Side-chain swaps in a minibinder against a type II secretion protein

The target is a bacterial type II secretion system protein E domain-containing protein, possibly just one domain of it: MVLSTLHTNDSASAVTRLVDMGIEPFLVASSLTAVIAQRLVRRLCFDCRVPYSPSPEQWREIGLAGSPSGSFYQAPGCPACMSTGYRGRAGIFEILVVDDRLRALILTRADSEGIREHALARGMRTILASGAAKVREGITSVEEVLRVTREE

The starting binder has 65 residues: PPDEVTVIVIKNEDDEDRNIFILSARGGVDTEELIEKVIDAVLENVEPEDPEELKELLEKAIRDV

Predicted starting complex, target first:
Amino acid sequence: MVLSTLHTNDSASAVTRLVDMGIEPFLVASSLTAVIAQRLVRRLCFDCRVPYSPSPEQWREIGLAGSPSGSFYQAPGCPACMSTGYRGRAGIFEILVVDDRLRALILTRADSEGIREHALARGMRTILASGAAKVREGITSVEEVLRVTREE
Amino acid sequence: PPDEVTVIVIKNEDDEDRNIFILSARGGVDTEELIEKVIDAVLENVEPEDPEELKELLEKAIRDV
């Protein structure tokens, strides 16, 4: 089933949106198991990608702490990728799992901020952190992660 | 009522790169069946992915509940 009219950008907001659409909170709390937010980024072309040293700005923009280390990748383009620098797509994910505490938050009609805070405290990896990992692995570029994670 | 797993896919009509998958289980659905249905739903709605990465993430997240 596809709900194309539901505007939500992250996993926690999707939970509150279900209640806002008129689904009884006790039904949401008792039946909801998980919410997965997915963003698709283009994969760097492995035939032409080249390493470079990350700048402090890029490091910070994708949420990494400390001083830049290792390599990021960019791709100038080649015949294999039809000069785009990219071939295929990869997913980055944020998985919100409903535990008993989260069910209690849903029952009391907590806002998305409260739900997100709980999920993060329990160890949910953000979409940005998922994207940053793929940048460090050389699977995609900083530009692709920023493209799908910025609200603007 | 029979056991069932429902996967609801929410797509942004203006941006196909942004998807939300909502997982709802009713009855005594086991973890393996839940994970299989989620993987199937993701693969039906997106370009080819590495399903083993997503499977591992789901297993870790659900097992810790």

The binder's second strand pairs with the target strand running from Thr33 to Leu40. Its second helix covers the target's hydrophobic Phe93 and Ile95, and its acidic residues meet target Arg89, Lys134 and Arg147. All structures and effects on binding here are computed predictions, not measurements. Each candidate is compared with the parent sequence, the best design up to that point, and every swap is in the binder.

The candidate with p.Ile22Thr and p.Ala61Ser is predicted to bind about as well as the parent sequence, which stays. Strand residue 22 trades target Leu18 for Val35, while helix residue 61 remains against target Ile95. Both positions seem to tolerate a small hydroxyl-bearing side chain.

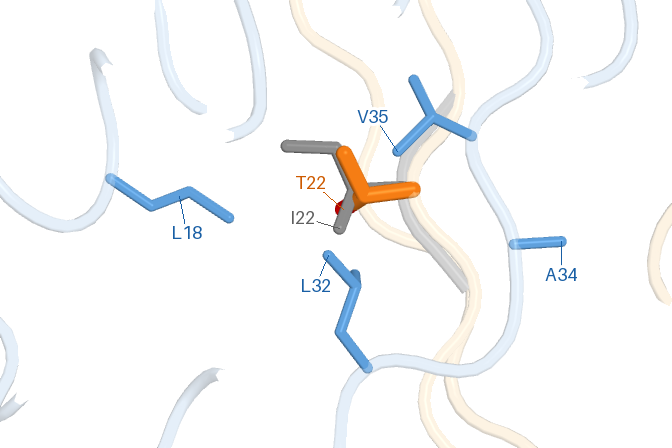
The p.Ile22Thr swap, old side chain gray and new orange, with target Leu18 and Val35 in blue. Each close-up shows one of several predicted models, with close polar atoms joined by dashes; the description keeps to bonds found in a majority of the models.

Together, p.Arg18Lys and p.Ile20Met are expected to improve binding, and both are kept. Binder Lys18 gives up arginine's hydrogen bonds to the target backbone and still lies near the like charge of target Arg39. On the same strand, Met20 retains target Asp10 and Ala37 and adds Thr8, Ala14 and Val35. Flexible methionine may fill this space better, though neither swap is tested alone.

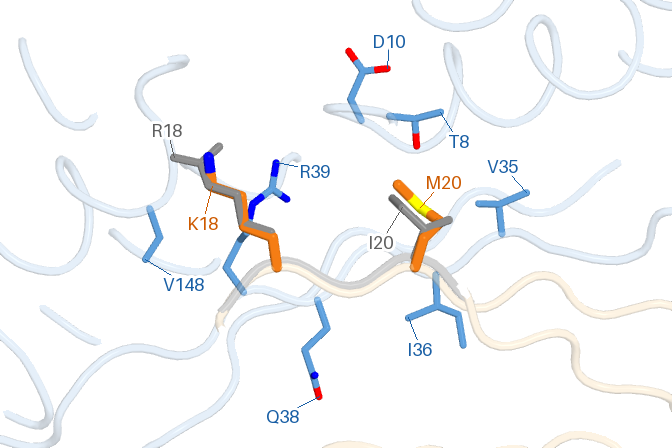
The p.Ile20Met and p.Arg18Lys swaps with target Thr8, Asp10, Val35 and Arg39.

As a result of p.Asn12Gln, p.Glu49Gln and p.Glu53Tyr, much predicted affinity is lost, and the binder cannot be placed reliably. In the parent sequence, Asn12 has no lasting partner, Glu49 grazes target Arg89, and Glu53 forms a salt bridge with target Lys134. Tyrosine cannot supply that charge, which may contribute.

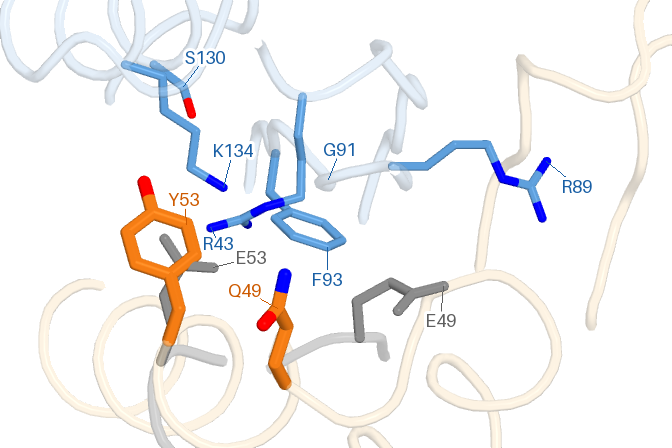
The p.Glu53Tyr and p.Glu49Gln swaps with target Arg89, Phe93 and Lys134.

Modelled with the target, the candidate carrying p.Leu23Val and p.Val42Ile is seemingly a stronger binder, and it becomes the parent sequence. Binder Val23 keeps its backbone bonds to target Thr33 and Ala34 but leaves Ile36, which the binder's helical Ile42 only brushes. Binder Val46 settles against target Gln38 and Leu40, so the benefit may come from repacking.

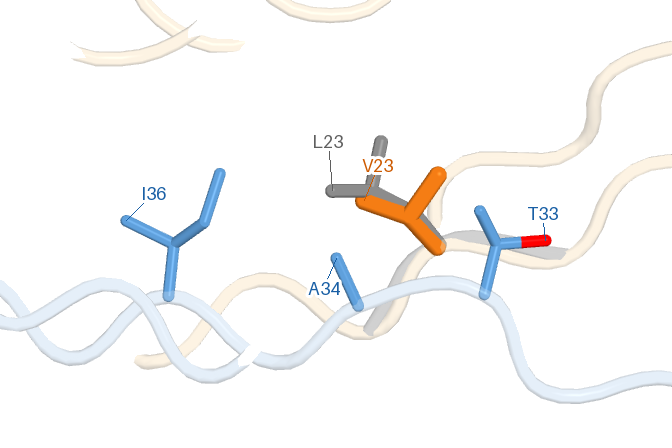
The p.Leu23Val swap with target Thr33, Ala34 and Ile36.

Swap in p.Glu16Ile, p.Val38Ala and p.Leu57Glu, and predicted binding ends up far weaker. Binder Glu57 gains a salt bridge with target Arg125, but residues 16 and 38 lose faint contacts with target Leu40 and Ile36. Binder Asn19 loses its hydrogen bond to target Gln38, and binder Val46 loses its packing. The new charge pair apparently cannot compensate.

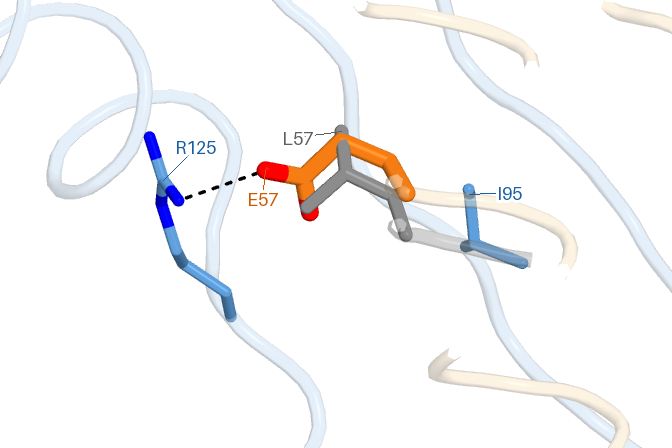
The p.Leu57Glu swap with target Ile95 and Arg125.

The pair p.Ile8Ala and p.Asp17Tyr gives a worse predicted binder than the parent sequence. Alanine on the first strand no longer reaches target Met1. Tyrosine in the loop keeps the backbone bond to target Leu40 and leans on Arg89, but forfeits the salt bridges to Arg89 and Arg147. Either loss could matter.

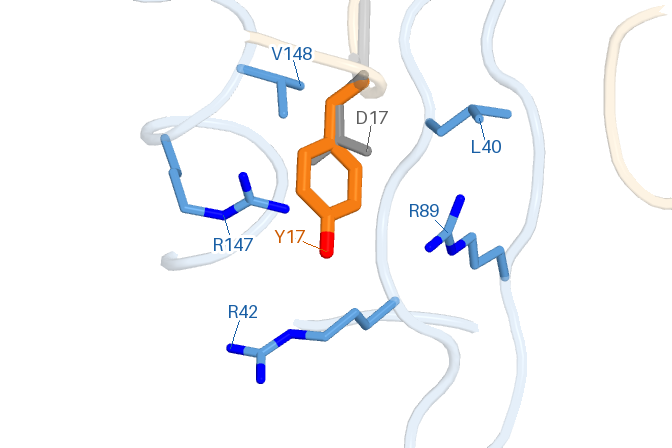
The p.Asp17Tyr swap with target Leu40, Arg89 and Arg147.

Combining p.Lys11Leu, p.Ile22Leu and p.Leu34Phe is expected to weaken binding. Binder residue 11 stays marginal, Leu22 adds target Leu18 and Leu32, and the helical Phe34 sits closer against target Thr33. Although binder Val46 slips off target Gln38, the contacts do not readily explain the decline.

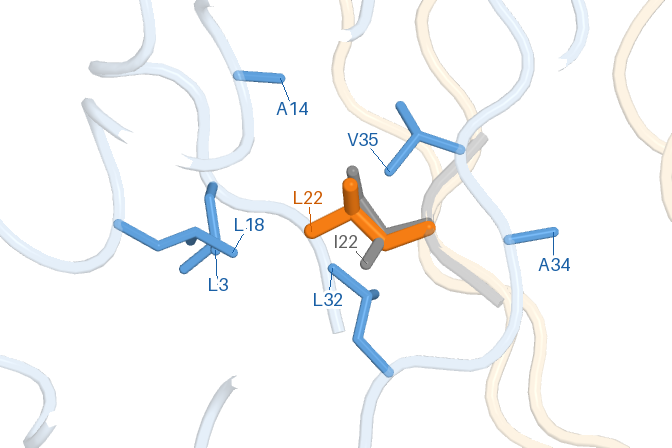
The p.Ile22Leu swap with target Leu18, Leu32 and Val35.

With p.Ile10Tyr, p.Met20His and p.Phe21Thr, computed affinity falls sharply and no dependable complex emerges. In the parent sequence, Ile10 rests on target Leu3 and Leu6, Met20 on a patch including Val35 and Ala37, and Phe21 on Ile36 and Gln38. More polar strand residues probably suit these largely hydrophobic surfaces poorly.

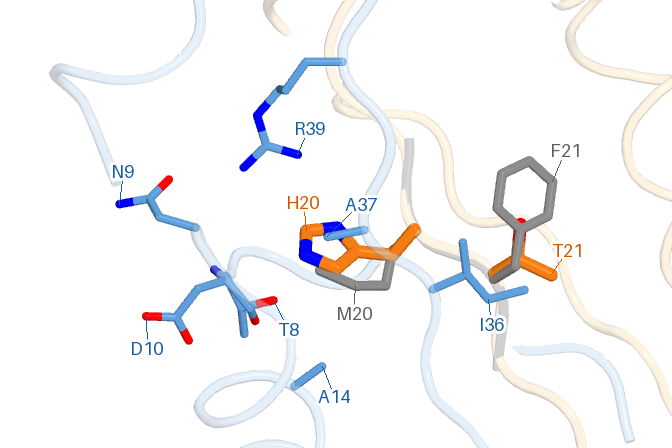
The p.Met20His and p.Phe21Thr swaps with target Asp10, Ala14, Ile36 and Ala37.

The candidate bearing p.Phe21Ile, p.Val23Ala and p.Leu54Gln looks much weaker when modelled, and its position on the target is uncertain. The original side chains cover target Ile36, Ala34 and Phe93, respectively. Shrinking two strand residues while making a helix residue polar plausibly removes too much hydrophobic surface.

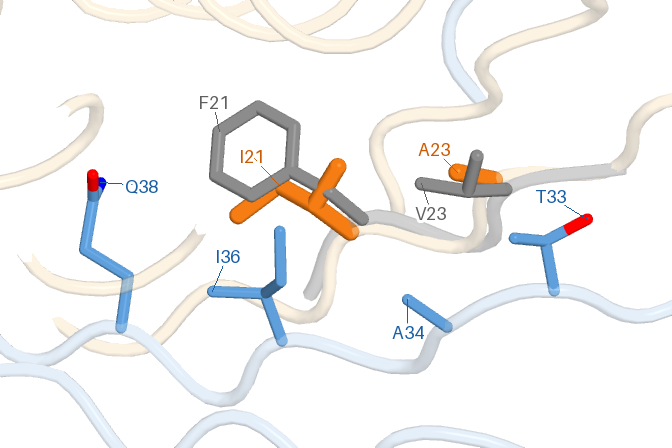
The p.Val23Ala and p.Phe21Ile swaps with target Ala34, Ile36 and Gln38.

Introduce p.Lys11Glu, p.Val23Gly and p.Ile62Glu, and the binder is predicted to be far weaker, with no trustworthy placement. Glycine removes the side chain lying on target Ala34 and may loosen the pairing strand. Binder Glu11 and Glu62 also put negative charges where their predecessors skim target Leu3 and Val97.

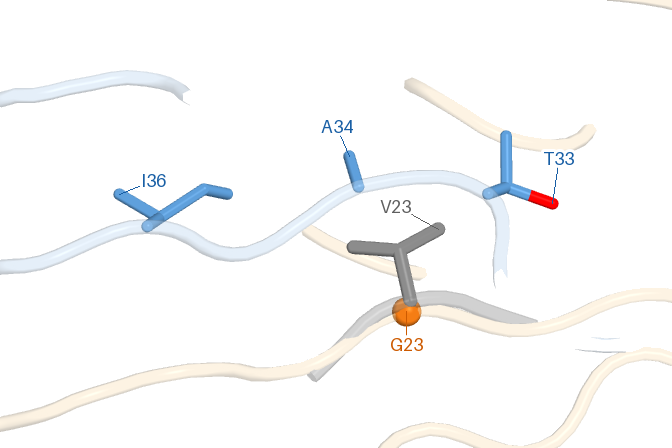
The p.Val23Gly swap with target Thr33, Ala34 and Ile36.

The candidate with p.Asn12Lys, p.Phe21Tyr and p.Glu49Met is a poorer predicted binder than the parent sequence. Binder residue 12 still lacks a steady partner, and Tyr21 adds a hydrogen bond to target Gln38. Loop residue 49 exchanges a salt bridge with target Arg43 for contact with Gly91 and Phe93. That exchange may be costly, as may the contacts lost at binder Val46 and Asp64.

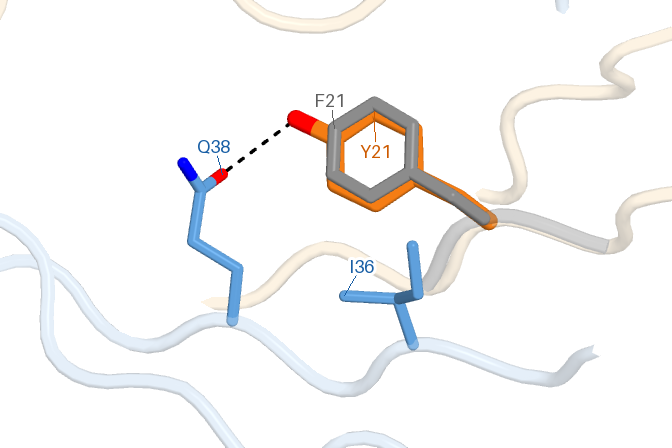
The p.Phe21Tyr swap with target Ile36 and Gln38.

Pairing p.Glu13Pro with p.Phe21Tyr is expected to improve binding, and both carry forward. Loop residue 13 moves from target Ser4 to His7, and proline may stiffen the loop. Tyrosine keeps the ring on target Ile36 and again hydrogen-bonds to Gln38. Since it also appears in the previous candidate, its companion swaps seem to tip the balance.

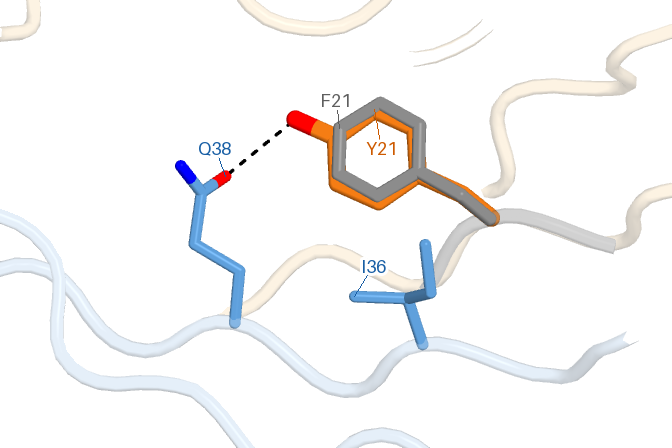
The p.Phe21Tyr swap beside target Ile36 and Gln38.

After p.Val46Ser and p.Glu49Gln, predicted affinity is essentially neither gained nor lost, so the parent sequence stands. Binder Ser46 stays on target Leu40 and adds a hydrogen bond to Gln38. Binder Gln49 keeps its bond to the backbone of target Gly91 but leaves Phe93. These loop changes may offset each other.

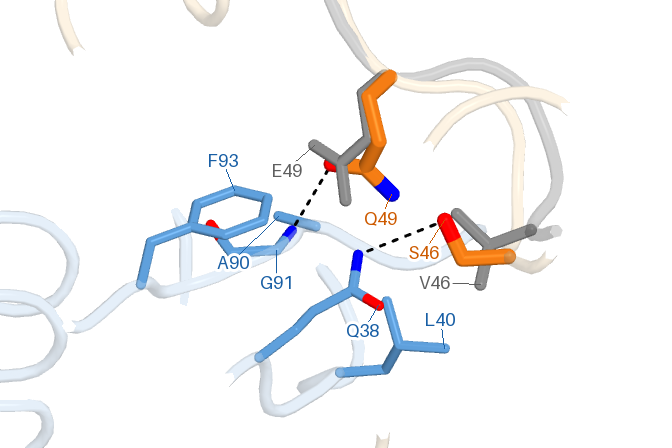
The p.Glu49Gln and p.Val46Ser swaps with target Gln38, Leu40, Gly91 and Phe93.

In the modelled complex, the candidate with p.Ile22Leu, p.Glu47Gly and p.Pro48Val appears a stronger binder, and all three swaps are kept. Binder residue 22 retains target Val35 and trades Leu6 for Leu18. In the loop, Gly47 drops a faint contact with target Arg89, while Val48 now lies against that arginine. Leucine at 22 also features in an earlier, poorer candidate, so the loop may matter here.

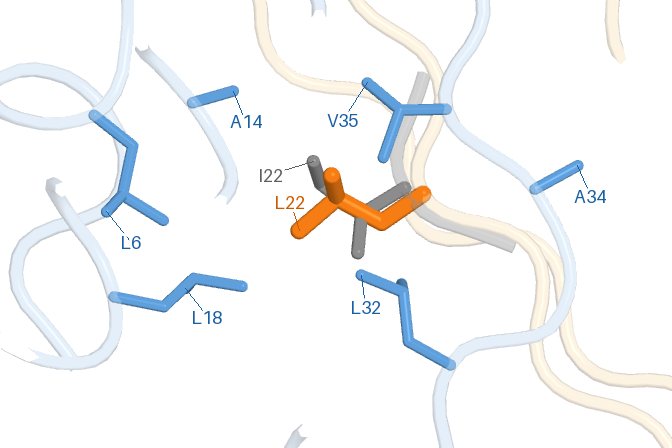
The p.Ile22Leu swap with target Leu6, Leu18 and Val35.

Swap in p.Lys11Arg, p.Asn12Asp and p.Ile62Leu, and the binder is predicted to behave much like the parent sequence, which is retained. Binder residue 11 has no stable partner either way, residue 12 eases away from target His7, and residue 62 still only grazes target Val97. These peripheral positions seem to accept such modest changes.

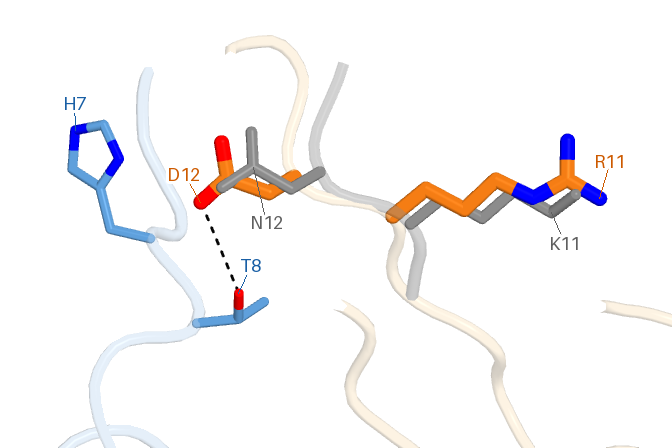
The p.Asn12Asp and p.Lys11Arg swaps with target His7 and Thr8.

The candidate with p.Tyr21Arg and p.Glu53Lys is a far worse predicted binder and cannot be docked with confidence. Arginine replaces the ring covering target Ile36 and Gln38, while lysine brings a like charge toward target Lys134. Both are suspect: every candidate that removes the ring at binder position 21 or the acid at 53 fares badly, though never with that swap alone.

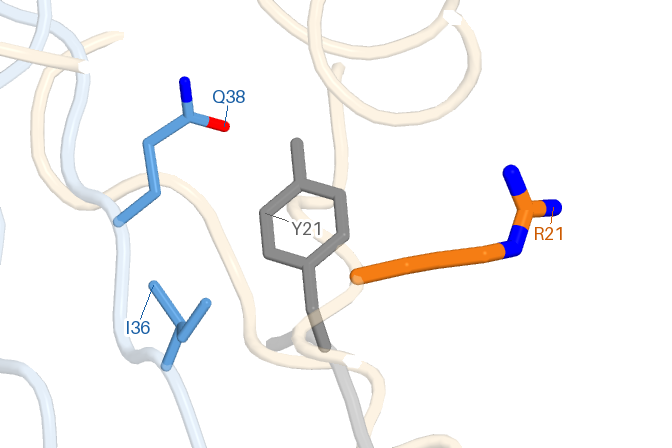
The p.Tyr21Arg swap, laid onto the parent sequence's pose, with target Ile36 and Gln38.

As a result of p.Lys11Arg, p.Val38Ala and p.Asp64Ser, binding is expected to weaken greatly. Binder Arg11 brushes target Ser4, Ala38 stays just within reach of target Ile36, and Ser64 hydrogen-bonds through its backbone to target Arg122. Despite other gains, binder Asn12 and Val48 lose their packing, and Asn19 its hydrogen bond to target Gln38. Both candidates with Ala38 lose that bond, hinting that valine supports the binder's fold.

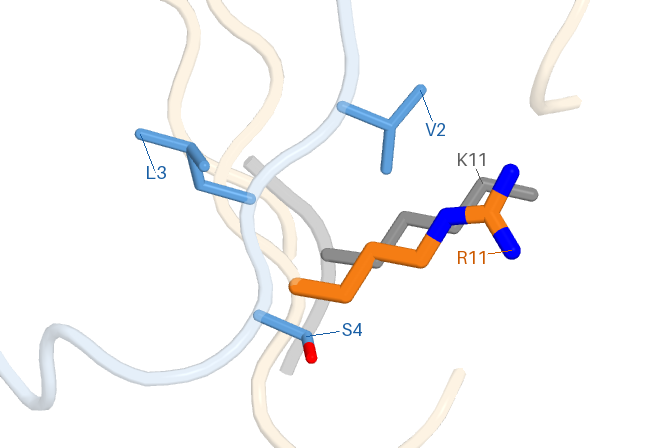
The p.Lys11Arg swap with target Val2, Leu3 and Ser4.

With the loop swaps p.Glu16Pro and p.Asp50Glu, a great deal of computed affinity is lost. Binder residue 16 still skims target Leu40, and the previously unengaged residue 50 forms salt bridges with target Arg43 and Lys134. However, the binder shifts, losing the links from its Asn12, Asp17 and Asn19 to target His7, Arg89 and Gln38, though the backbone pairing survives. The displacement probably outweighs the new bridges.

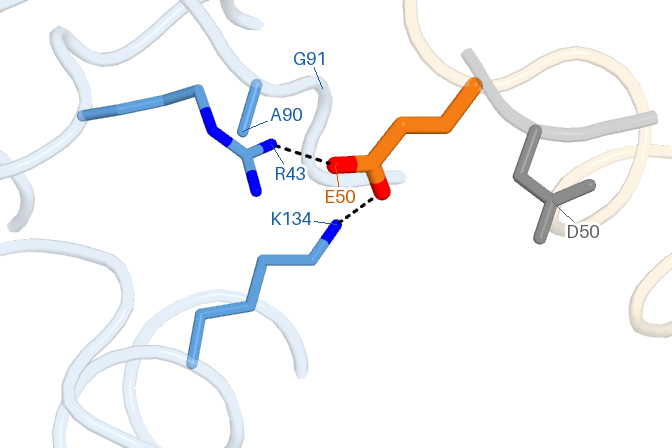
The p.Asp50Glu swap with target Arg43, Ala90 and Lys134.

The best design overall carries p.Glu13Pro, p.Arg18Lys, p.Ile20Met, p.Phe21Tyr, p.Ile22Leu, p.Leu23Val, p.Val42Ile, p.Glu47Gly and p.Pro48Val. It has a confidently modelled interface and is predicted to bind far better than the starting binder.

Its sequence is: PPDEVTVIVIKNPDDEDKNMYLVSARGGVDTEELIEKVIDAILENVGVEDPEELKELLEKAIRDV

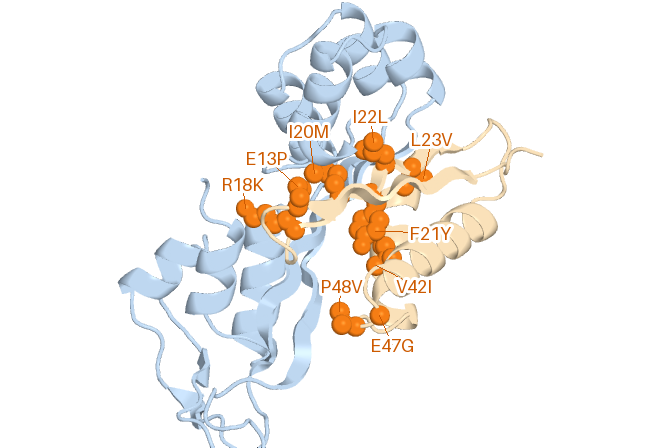
The whole final complex, target pale blue and binder pale orange, with side chains that differ from the start as orange spheres.

The predictions favor a binder whose residues 17 to 25 hydrogen-bond along the target's strand. Within that stretch, they favor an acid at 17 for target Arg89 and Arg147, asparagine at 19 for target Gln38, and a flexible hydrophobic residue at 20 for target Ala14, Val35 and Ala37. An aromatic ring at 21 covers target Ile36, leucine suits the more tolerant position 22, and compact valine at 23 fits target Ala34. Beyond the strand, they favor nonpolar side chains at binder positions 42, 54 and 57 around target Phe93 and Ile95, with valine kept at 38 and glutamate at 53.

The predictions argue against removing the ring at 21, shrinking 23 below valine, making several hydrophobic anchors polar at once, or adding salt bridges at the expense of existing contacts along the strand. Because every candidate combines swaps, each single-position preference remains an inference.